Substitutions in a minibinder against a bacterial carboxypeptidase regulatory-like domain-containing protein

The binder covered a stretch of target surface built from several strands and their neighboring loops, where nonpolar and aromatic side chains lay among charged ones. The target was a bacterial carboxypeptidase regulatory-like domain-containing protein, and the binder was a helical miniprotein of 69 residues. All complexes described here were modeled, and all binding outcomes were predicted from those models rather than measured.

Target sequence: MERLITLICIVSLLFSCEKGTGTFVIKGKISDQTFQTGLEGAVISIYKVPIGTSDELFVESLTLPANGTYEFSVPREKMERYILRVDKPLYFPIEKNLYYSELSIEKDNLCDLGTKAMSWAKIHFKNNNPVPMDHFRYIKQEGLAACLSCCPSTTQNFYGSLDTTFYCVNNGNTTYSIYYWEMNTNNSGLKTTNTTAFDTTLIEVIY

Starting binder: NSEKVRSMLEELMKNAKTPQEKLAVRTQMKMLEKIEKMYKDGIITPGMYEMYLKQLIRMLEALGEPMSQ

Modelled complex:
């Protein structure tokens, strides 16, 4: 009796081990946050990263429909993580780590993500009648920040002669604004624009 | 680099069989040209240029994949 019960329990554990593989279902909606739609036409891809490596192994991809919904069914493998990437030209790319310990075979793994279209503020500064002691300053008041490609959020200084143009990335169809002031003068102001998605929009200060 | 992206586009165009596939490849060719011009014109930084090229590579890898959905 006891040995038969013990054998049945051992066999049951072996069946559980054999069924321990299973499938991760990863699904959700990818939103276009600029136009308030699904991110139609983007490519969403899933990669796996083996424990102890930096290798990113491609698993599967699909092109998003108009509603932005996706579903991946991938064999469960003990990985450090899986990676979702969403790519659409002129949109900020999405990268989401899905660590193995966060995934379940018992329920769908829901992952809703969103991104925005890119735009640029085209900044033009020109000193019309420069003298060497001129000191022009500006600071970004509104606009995309905290990224490697973002223009600085700190006060910027220019001396003497100036005629320069540079570009600052921003979220599409959002505000970009700067406050400028010329030292030792009453010349100061706020320049504000809405940077049109996929395009450059001029902010100009001629002083 | 943009040379790798061009090579992938040329291979995909040779293998494209339907008008939809050819249109998809031509669309990515035009996007590469736009991104290259934006970089040459100073609109995007070298870091952003590299990011865009990596995006294109991932999208082109997906275009070369058999339909799975």
């Amino acid at each position: 009796m006891e040995r038969l019960i013990t054998l049945i329990c051992i066999v049951s554990l072996l069946f559980s081990c054999e069924k321990g593989t299973g499938t991760f279902v990863i699904k959700g909606k990818i939103s276009d946050q600029t136009f308030q739609t699904g991110l139609e036409g983007a490519v969403i891809s899933i990669y796996k990263v083996p424990i102890g490596t930096s290798d990113e192994l491609f698993v599967e991809s699909l092109t998003l429909p108009a509603n932005g919904t996706y579903e991946f069914s991938v064999p469960r493998e003990k990985m450090e993580r899986y990676i979702l990437r969403v790519d659409k030209p002129l949109y900020f790319p999405i990268e989401k780590n899905l660590y193995y310990s966060e995934l379940s075979i018992e329920k769908d793994n829901l992952c809703d993500l969103g991104t925005k279209a890119m735009s640029w503020a085209k900044i033009h500064f020109k000193n019309n009648n420069p003298v060497p002691m001129d000191h022009f300053r500006y600071i970004k008041q509104e606009g995309l920040a905290a990224c490697l490609s973002c223009c600085p959020s700190t006060t910027q200084n220019f001396y003497g002669s100036l005629d320069t143009t540079f570009y600052c990335v921003n979220n599409g169809n959002t505000t970009y604004s700067i406050y400028y002031w010329e030292m030792n003068t009453n010349n100061s102001g706020l320049k504000t624009t809405n940077t049109t998605a996929f395009d450059t929009t001029l902010i100009e200060v001629i002083y | 680099n943009s040379e790798k992206v061009r090579s992938m586009l040329e291979e995909l165009m040779k293998n494209a069989k339907t008008p939809q596939e050819k249109l998809a490849v031509r669309t990515q060719m035009k996007m590469l040209e736009k991104i290259e011009k934006m970089y040459k014109d100073g609109i995007i930084t070298p870091g952003m240029y590299e990011m865009y090229l990596k995006q294109l590579i991932r999208m082109l890898e997906a275009l070369g994949e058999p339909m799975s959905q």

The binder faced the target with helix 2, helix 3 and the loop between them. Each mutant was compared with the parent sequence, meaning the best design up to that point.

1. Y to W at position 52, in helix 3, ranked lower than the parent sequence. The tyrosine had rested against target L90 and M118, whereas the mutant could not be placed on the target with confidence. The larger indole ring may have fitted this space poorly.

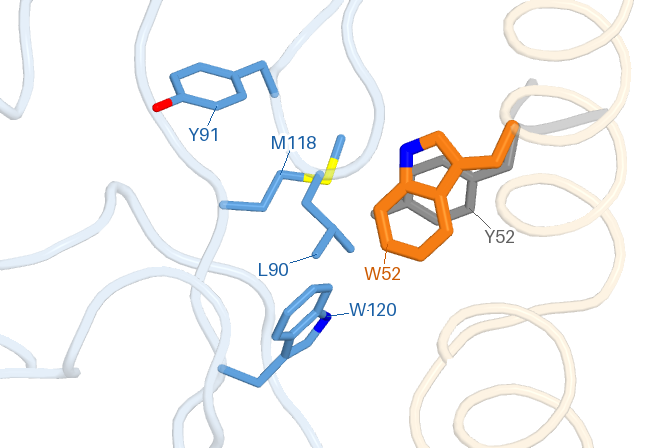
Y to W at position 52 near target L90, Y91, M118 and W120, with the old side chain gray, the new one orange and target residues blue. Here and below, any dashes link polar atoms that lie close in one sampled model; a bond that most other predictions lack is treated as absent in the text.

2. Q to V at position 55, also in helix 3, caused a large decrease in predicted affinity. The glutamine had lain against target D87 and P93, and no reliable pose emerged with valine. Its shorter side chain may not have reached those residues.

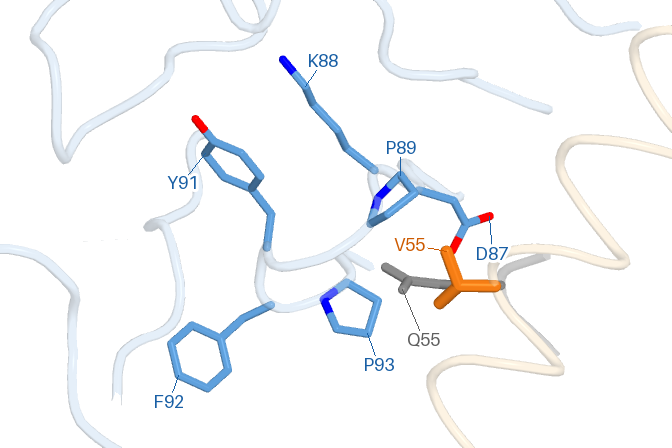
Q to V at position 55, with target D87, K88, P89 and P93 among the residues shown.

3. With Q to L at position 55, the mutant ranked far lower. Leucine is closer to glutamine in length, yet the binding pose was again uncertain. In this parent sequence, nonpolar bulk was apparently not enough to replace the glutamine's contacts with target D87 and P93.

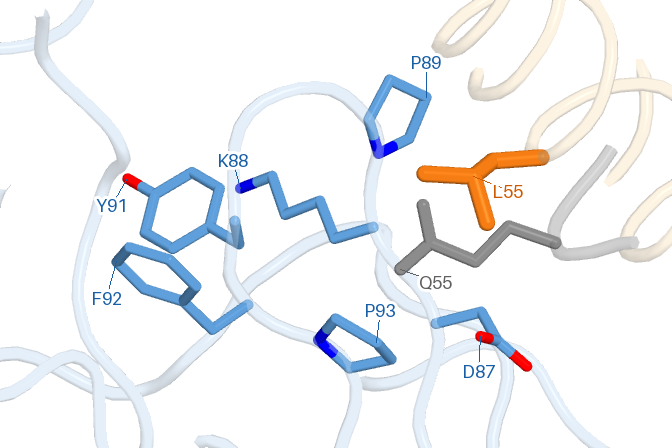
Q to L at position 55 beside target D87, P89, Y91 and P93.

4. P to K at position 66, near the end of helix 3, increased predicted affinity, and this mutant became the parent sequence. Neither residue touched the target consistently, so the contacts did not explain the gain. Proline lacks a backbone NH for helical hydrogen bonding, and replacing it may have steadied the helix.

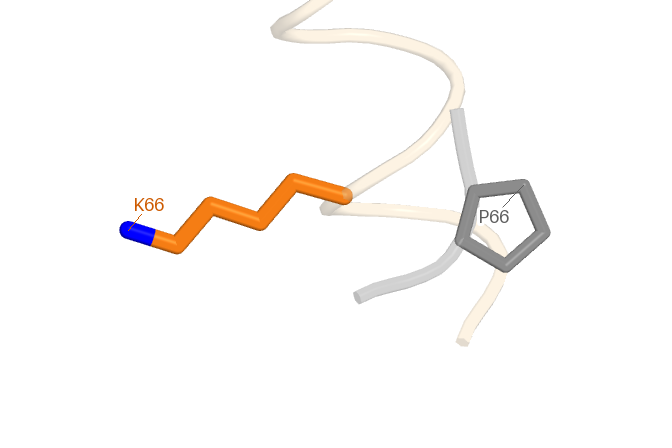
P to K at position 66, with no target residue close enough to be drawn.

5. M to L at position 31, in helix 2, ranked lower. Both side chains met target P89. Elsewhere, binder K34 lost its contact with target L90, while binder M51 gained one with target M118. The branched leucine may have covered the loop around P89 less well than the longer methionine.

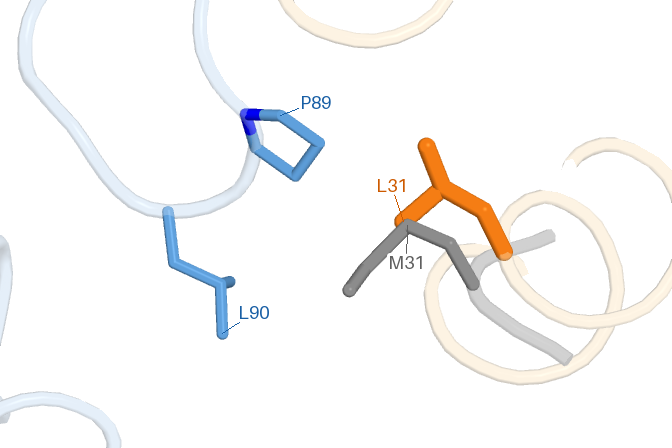
M to L at position 31 next to target P89 and L90.

6. Predicted affinity decreased sharply with M to I at position 48, early in helix 3. The methionine had reached target W120, S149 and V169, and the mutant had no dependable pose. In this parent sequence, the contacts may have relied on methionine's reach and flexibility.

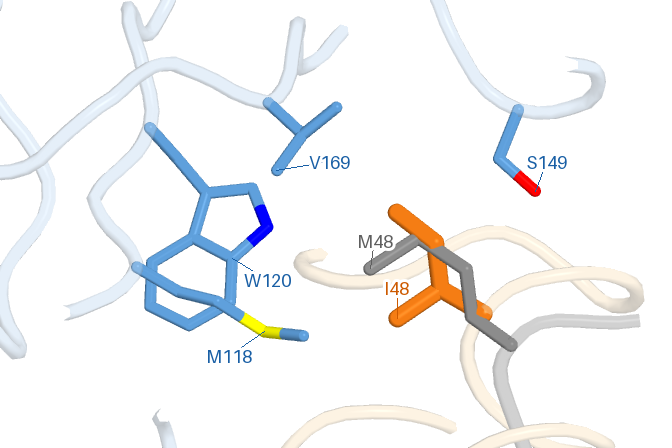
M to I at position 48 with target M118, W120, S149 and V169.

7. M to F at position 31 together with M to A at position 59 ranked far higher, and both substitutions were carried forward. The pose shifted. Binder F31 kept the contact with target P89 and extended to G41 and K88, while binder A59, in helix 3, kept V43 but gave up D87 and P89. Binder Q28 gained a hydrogen bond to the target G41 backbone, and binder I35 reached P89. Binder I43 moved from target W120 and Y167 toward D199, and binder M38 also left W120. A broad ring suits the exposed backbone of a glycine and the face of a proline, and alanine may have made room for it, but this mutant could not separate the two effects.

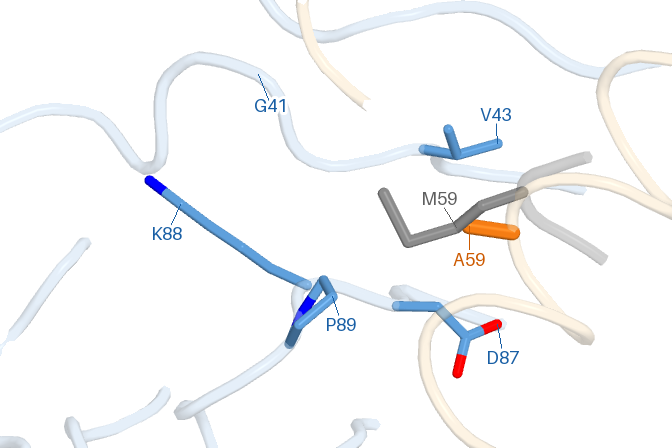
M to A at position 59 with target G41, V43, D87, K88 and P89.

8. E to A at position 65 and M to Q at position 67, both at the end of helix 3, greatly decreased predicted affinity. Binder E65 had leaned on target F58, which alanine did not, and position 67 had no steady contact either way. The pose shifted, restoring the earlier contacts of binder M38 and I43 but pulling binder Q28 off target G41, and F31 off G41 and K88. The helix end may have helped hold the binder's orientation, although neither substitution could be blamed individually.

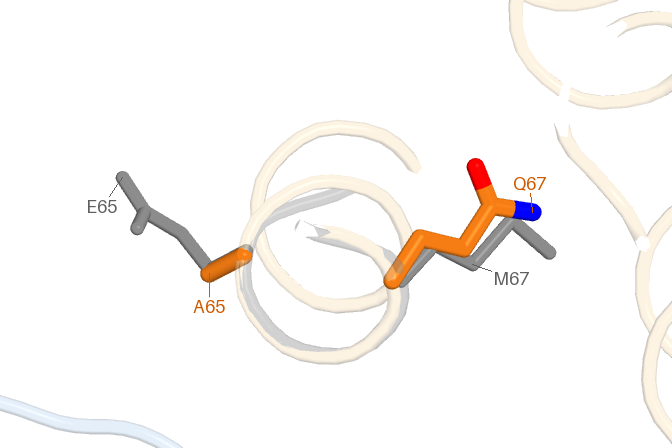
E to A at position 65 and M to Q at position 67, with the old binder laid onto the new pose and no target residue near enough to draw.

9. The mutant with T to I at position 45, in the loop, and A to W at position 62, in helix 3, ranked far lower. Binder T45 had touched target Y167, and the backbone of binder A62 had hydrogen-bonded to target S61. The model no longer settled on a pose. Tryptophan may have crowded that close approach, though the loop substitution could also have contributed.

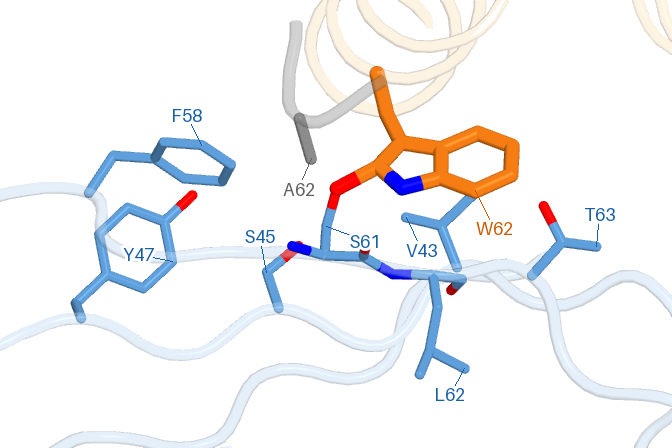
A to W at position 62 with target V43, Y47, F58, S61 and nearby residues.

10. K to A at position 34, in helix 2, combined with T to R at position 45, brought a steep decrease in predicted affinity. Binder K34 had lain against target L90 and binder T45 against Y167, and the mutant's placement was unreliable. Lysine's hydrocarbon stem can cover a leucine as alanine cannot, and arginine is much longer than threonine, so either change might have been responsible.

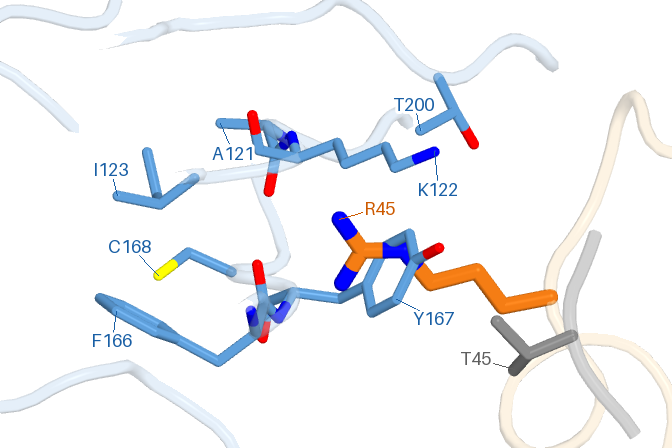
T to R at position 45, laid onto the earlier design's pose, with target F166, Y167, T200 and their neighbors.

11. M to E at position 48 with R to N at position 58, both in helix 3, ranked far lower. Binder M48 had contacted target W120 and Y167, and binder R58 had formed a salt bridge with target D87. No convincing complex was predicted. The pair put a charge against aromatic rings and removed the partner of an acidic residue, and either could have been costly.

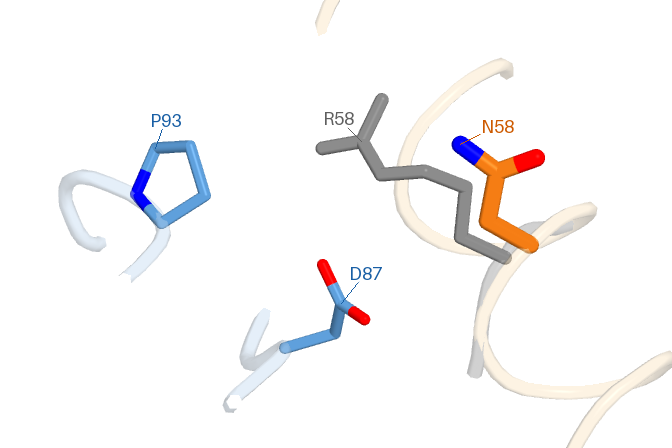
R to N at position 58, laid onto the earlier design's pose, beside target D87 and P93.

12. F to A at position 31 decreased predicted affinity by a wide margin. Alanine still touched target P89 but lost G41 and K88. The binder Q28 hydrogen bond and the I35 contact with P89 also disappeared, while binder M38 returned to target W120 and I43 to Y167. This single substitution showed that the ring mattered when position 59 was alanine, probably by supporting helix 2 against the target.

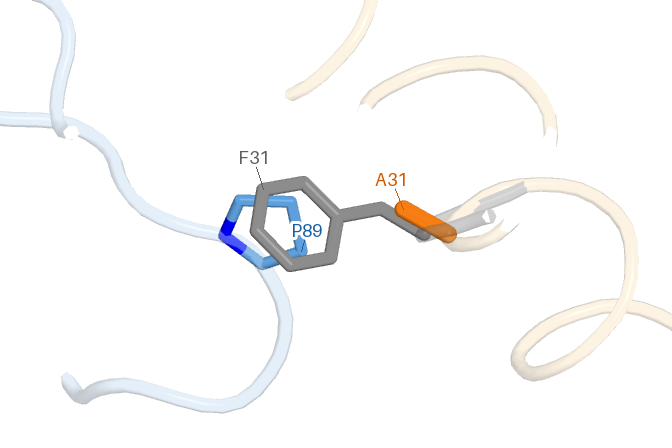
F to A at position 31 near target P89, with the old binder laid onto the new pose.

13. Q to I at position 55 ranked higher and became the parent sequence. In the pose adopted since mutant 7, the glutamine had touched target P89 and hydrogen-bonded to the backbone of L90 and Y91. Isoleucine gave up those bonds but nestled against D87, K88, P89 and P93, while binder L63 lost target V43. Better nonpolar packing probably outweighed the losses. Valine and leucine had been tried before positions 31, 59 and 66 changed, so the contrast could reflect the surroundings as much as side-chain shape.

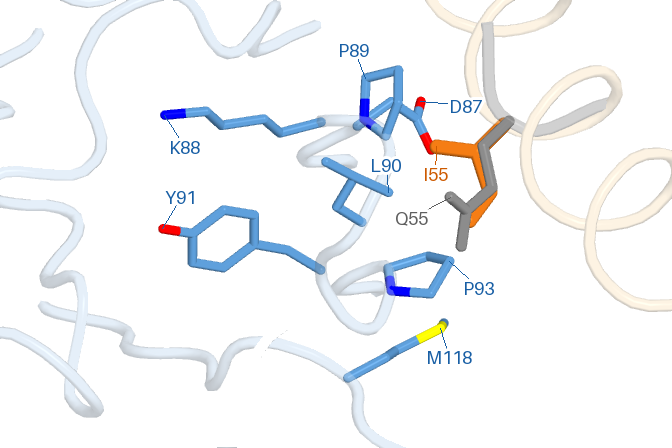
Q to I at position 55 with target D87, K88, P89, P93 and adjacent residues.

14. T to I at position 27, in helix 2, left predicted affinity essentially unchanged, and the parent sequence was kept. Both residues touched target G41, and binder L63 regained V43. Threonine and isoleucine branch alike, and the hydroxyl seemed dispensable here.

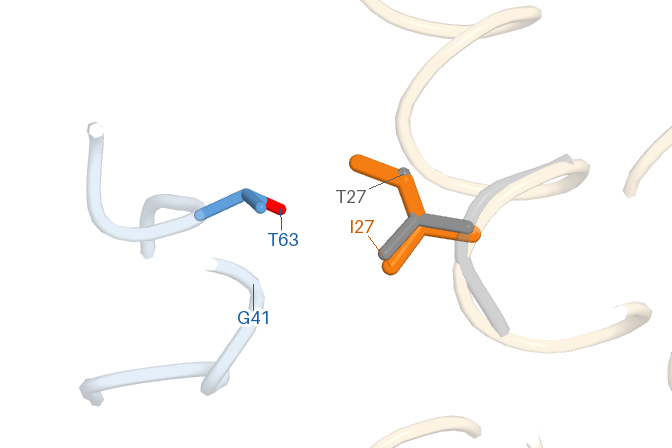
T to I at position 27 near target G41 and T63.

15. For T to P at position 45, predicted affinity decreased. Proline touched target Y167 just as threonine had, so the contacts offered no explanation. The rigid ring may have altered how the loop led into helix 3.

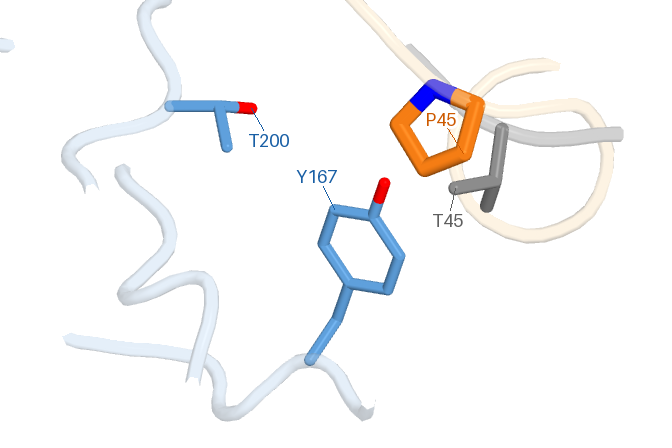
T to P at position 45 alongside target Y167 and T200.

16. E to D at position 65 ranked about level with the parent sequence and was not adopted. The shorter acidic side chain still rested on target F58, suggesting that this contact did not need glutamate's full length.

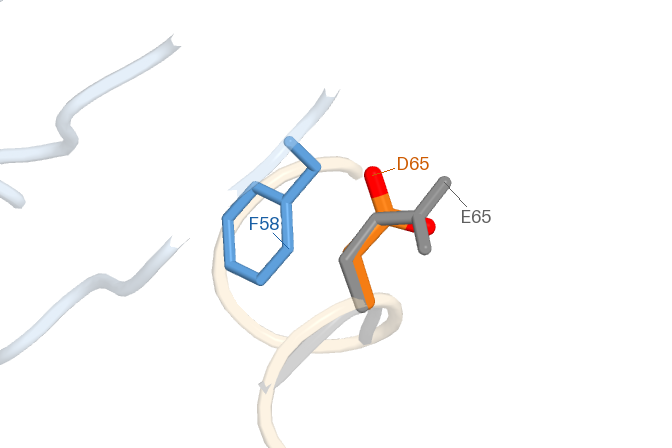
E to D at position 65 next to target F58.

17. T to P at position 45 plus M to I at position 48 made little difference to predicted affinity, so the parent sequence stayed. Binder P45 kept target Y167, and binder I48 kept W120 and Y167. Since proline alone had ranked lower, isoleucine apparently offset it, although the contacts did not show how. The same isoleucine had fared badly in mutant 6, in an earlier pose and without the proline, so its effect depended on context.

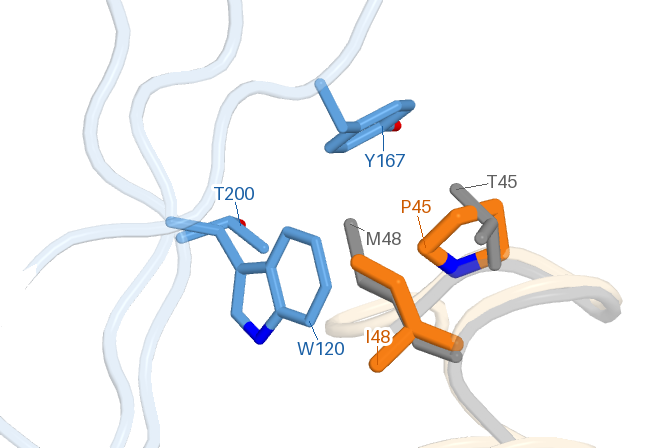
T to P at position 45 and M to I at position 48 with target W120, Y167 and T200.

The best design overall was mutant 13, which ranked far higher than the starting binder and had a confidently modeled interface. It carried M to F at position 31, Q to I at 55, M to A at 59 and P to K at 66.

Final binder: NSEKVRSMLEELMKNAKTPQEKLAVRTQMKFLEKIEKMYKDGIITPGMYEMYLKILIRALEALGEKMSQ

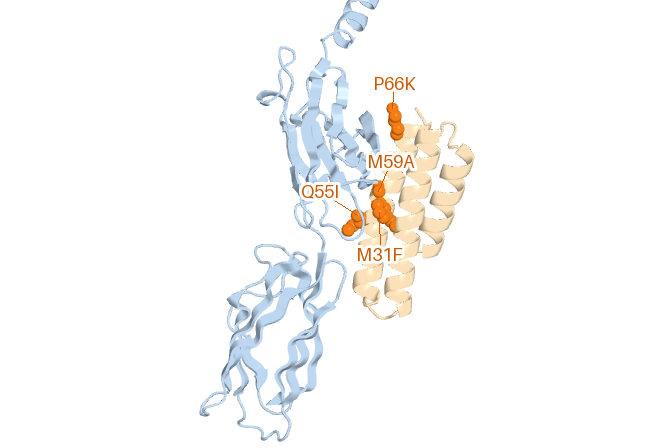
The whole final complex, with the target pale blue, the binder pale orange and side chains that differ from the start as orange spheres.

The predictions favored close nonpolar packing around the target loop containing K88, P89 and L90. This came from an aromatic ring at binder position 31, paired with alanine at 59, and from isoleucine at 55 in that setting. Binder K34, I35, M38, Y52 and L56 surrounded the same loop, and Q28 hydrogen-bonded to the target G41 backbone. On one side, target W120 and Y167 were met by a nonpolar residue at binder position 48, with threonine at 45. On the other, binder A62 approached target S61, an acidic residue at 65 rested on F58, and K66 formed a salt bridge with E60 in the final model.

The predictions disfavored leucine or alanine at binder position 31, tryptophan at 52, proline at 66 and proline alone at 45, as well as valine or leucine at 55 in the starting design. Paired substitutions argued, less decisively, for keeping K34, R58 near target D87 and a small residue at 62, and for avoiding charge at 45 and 48.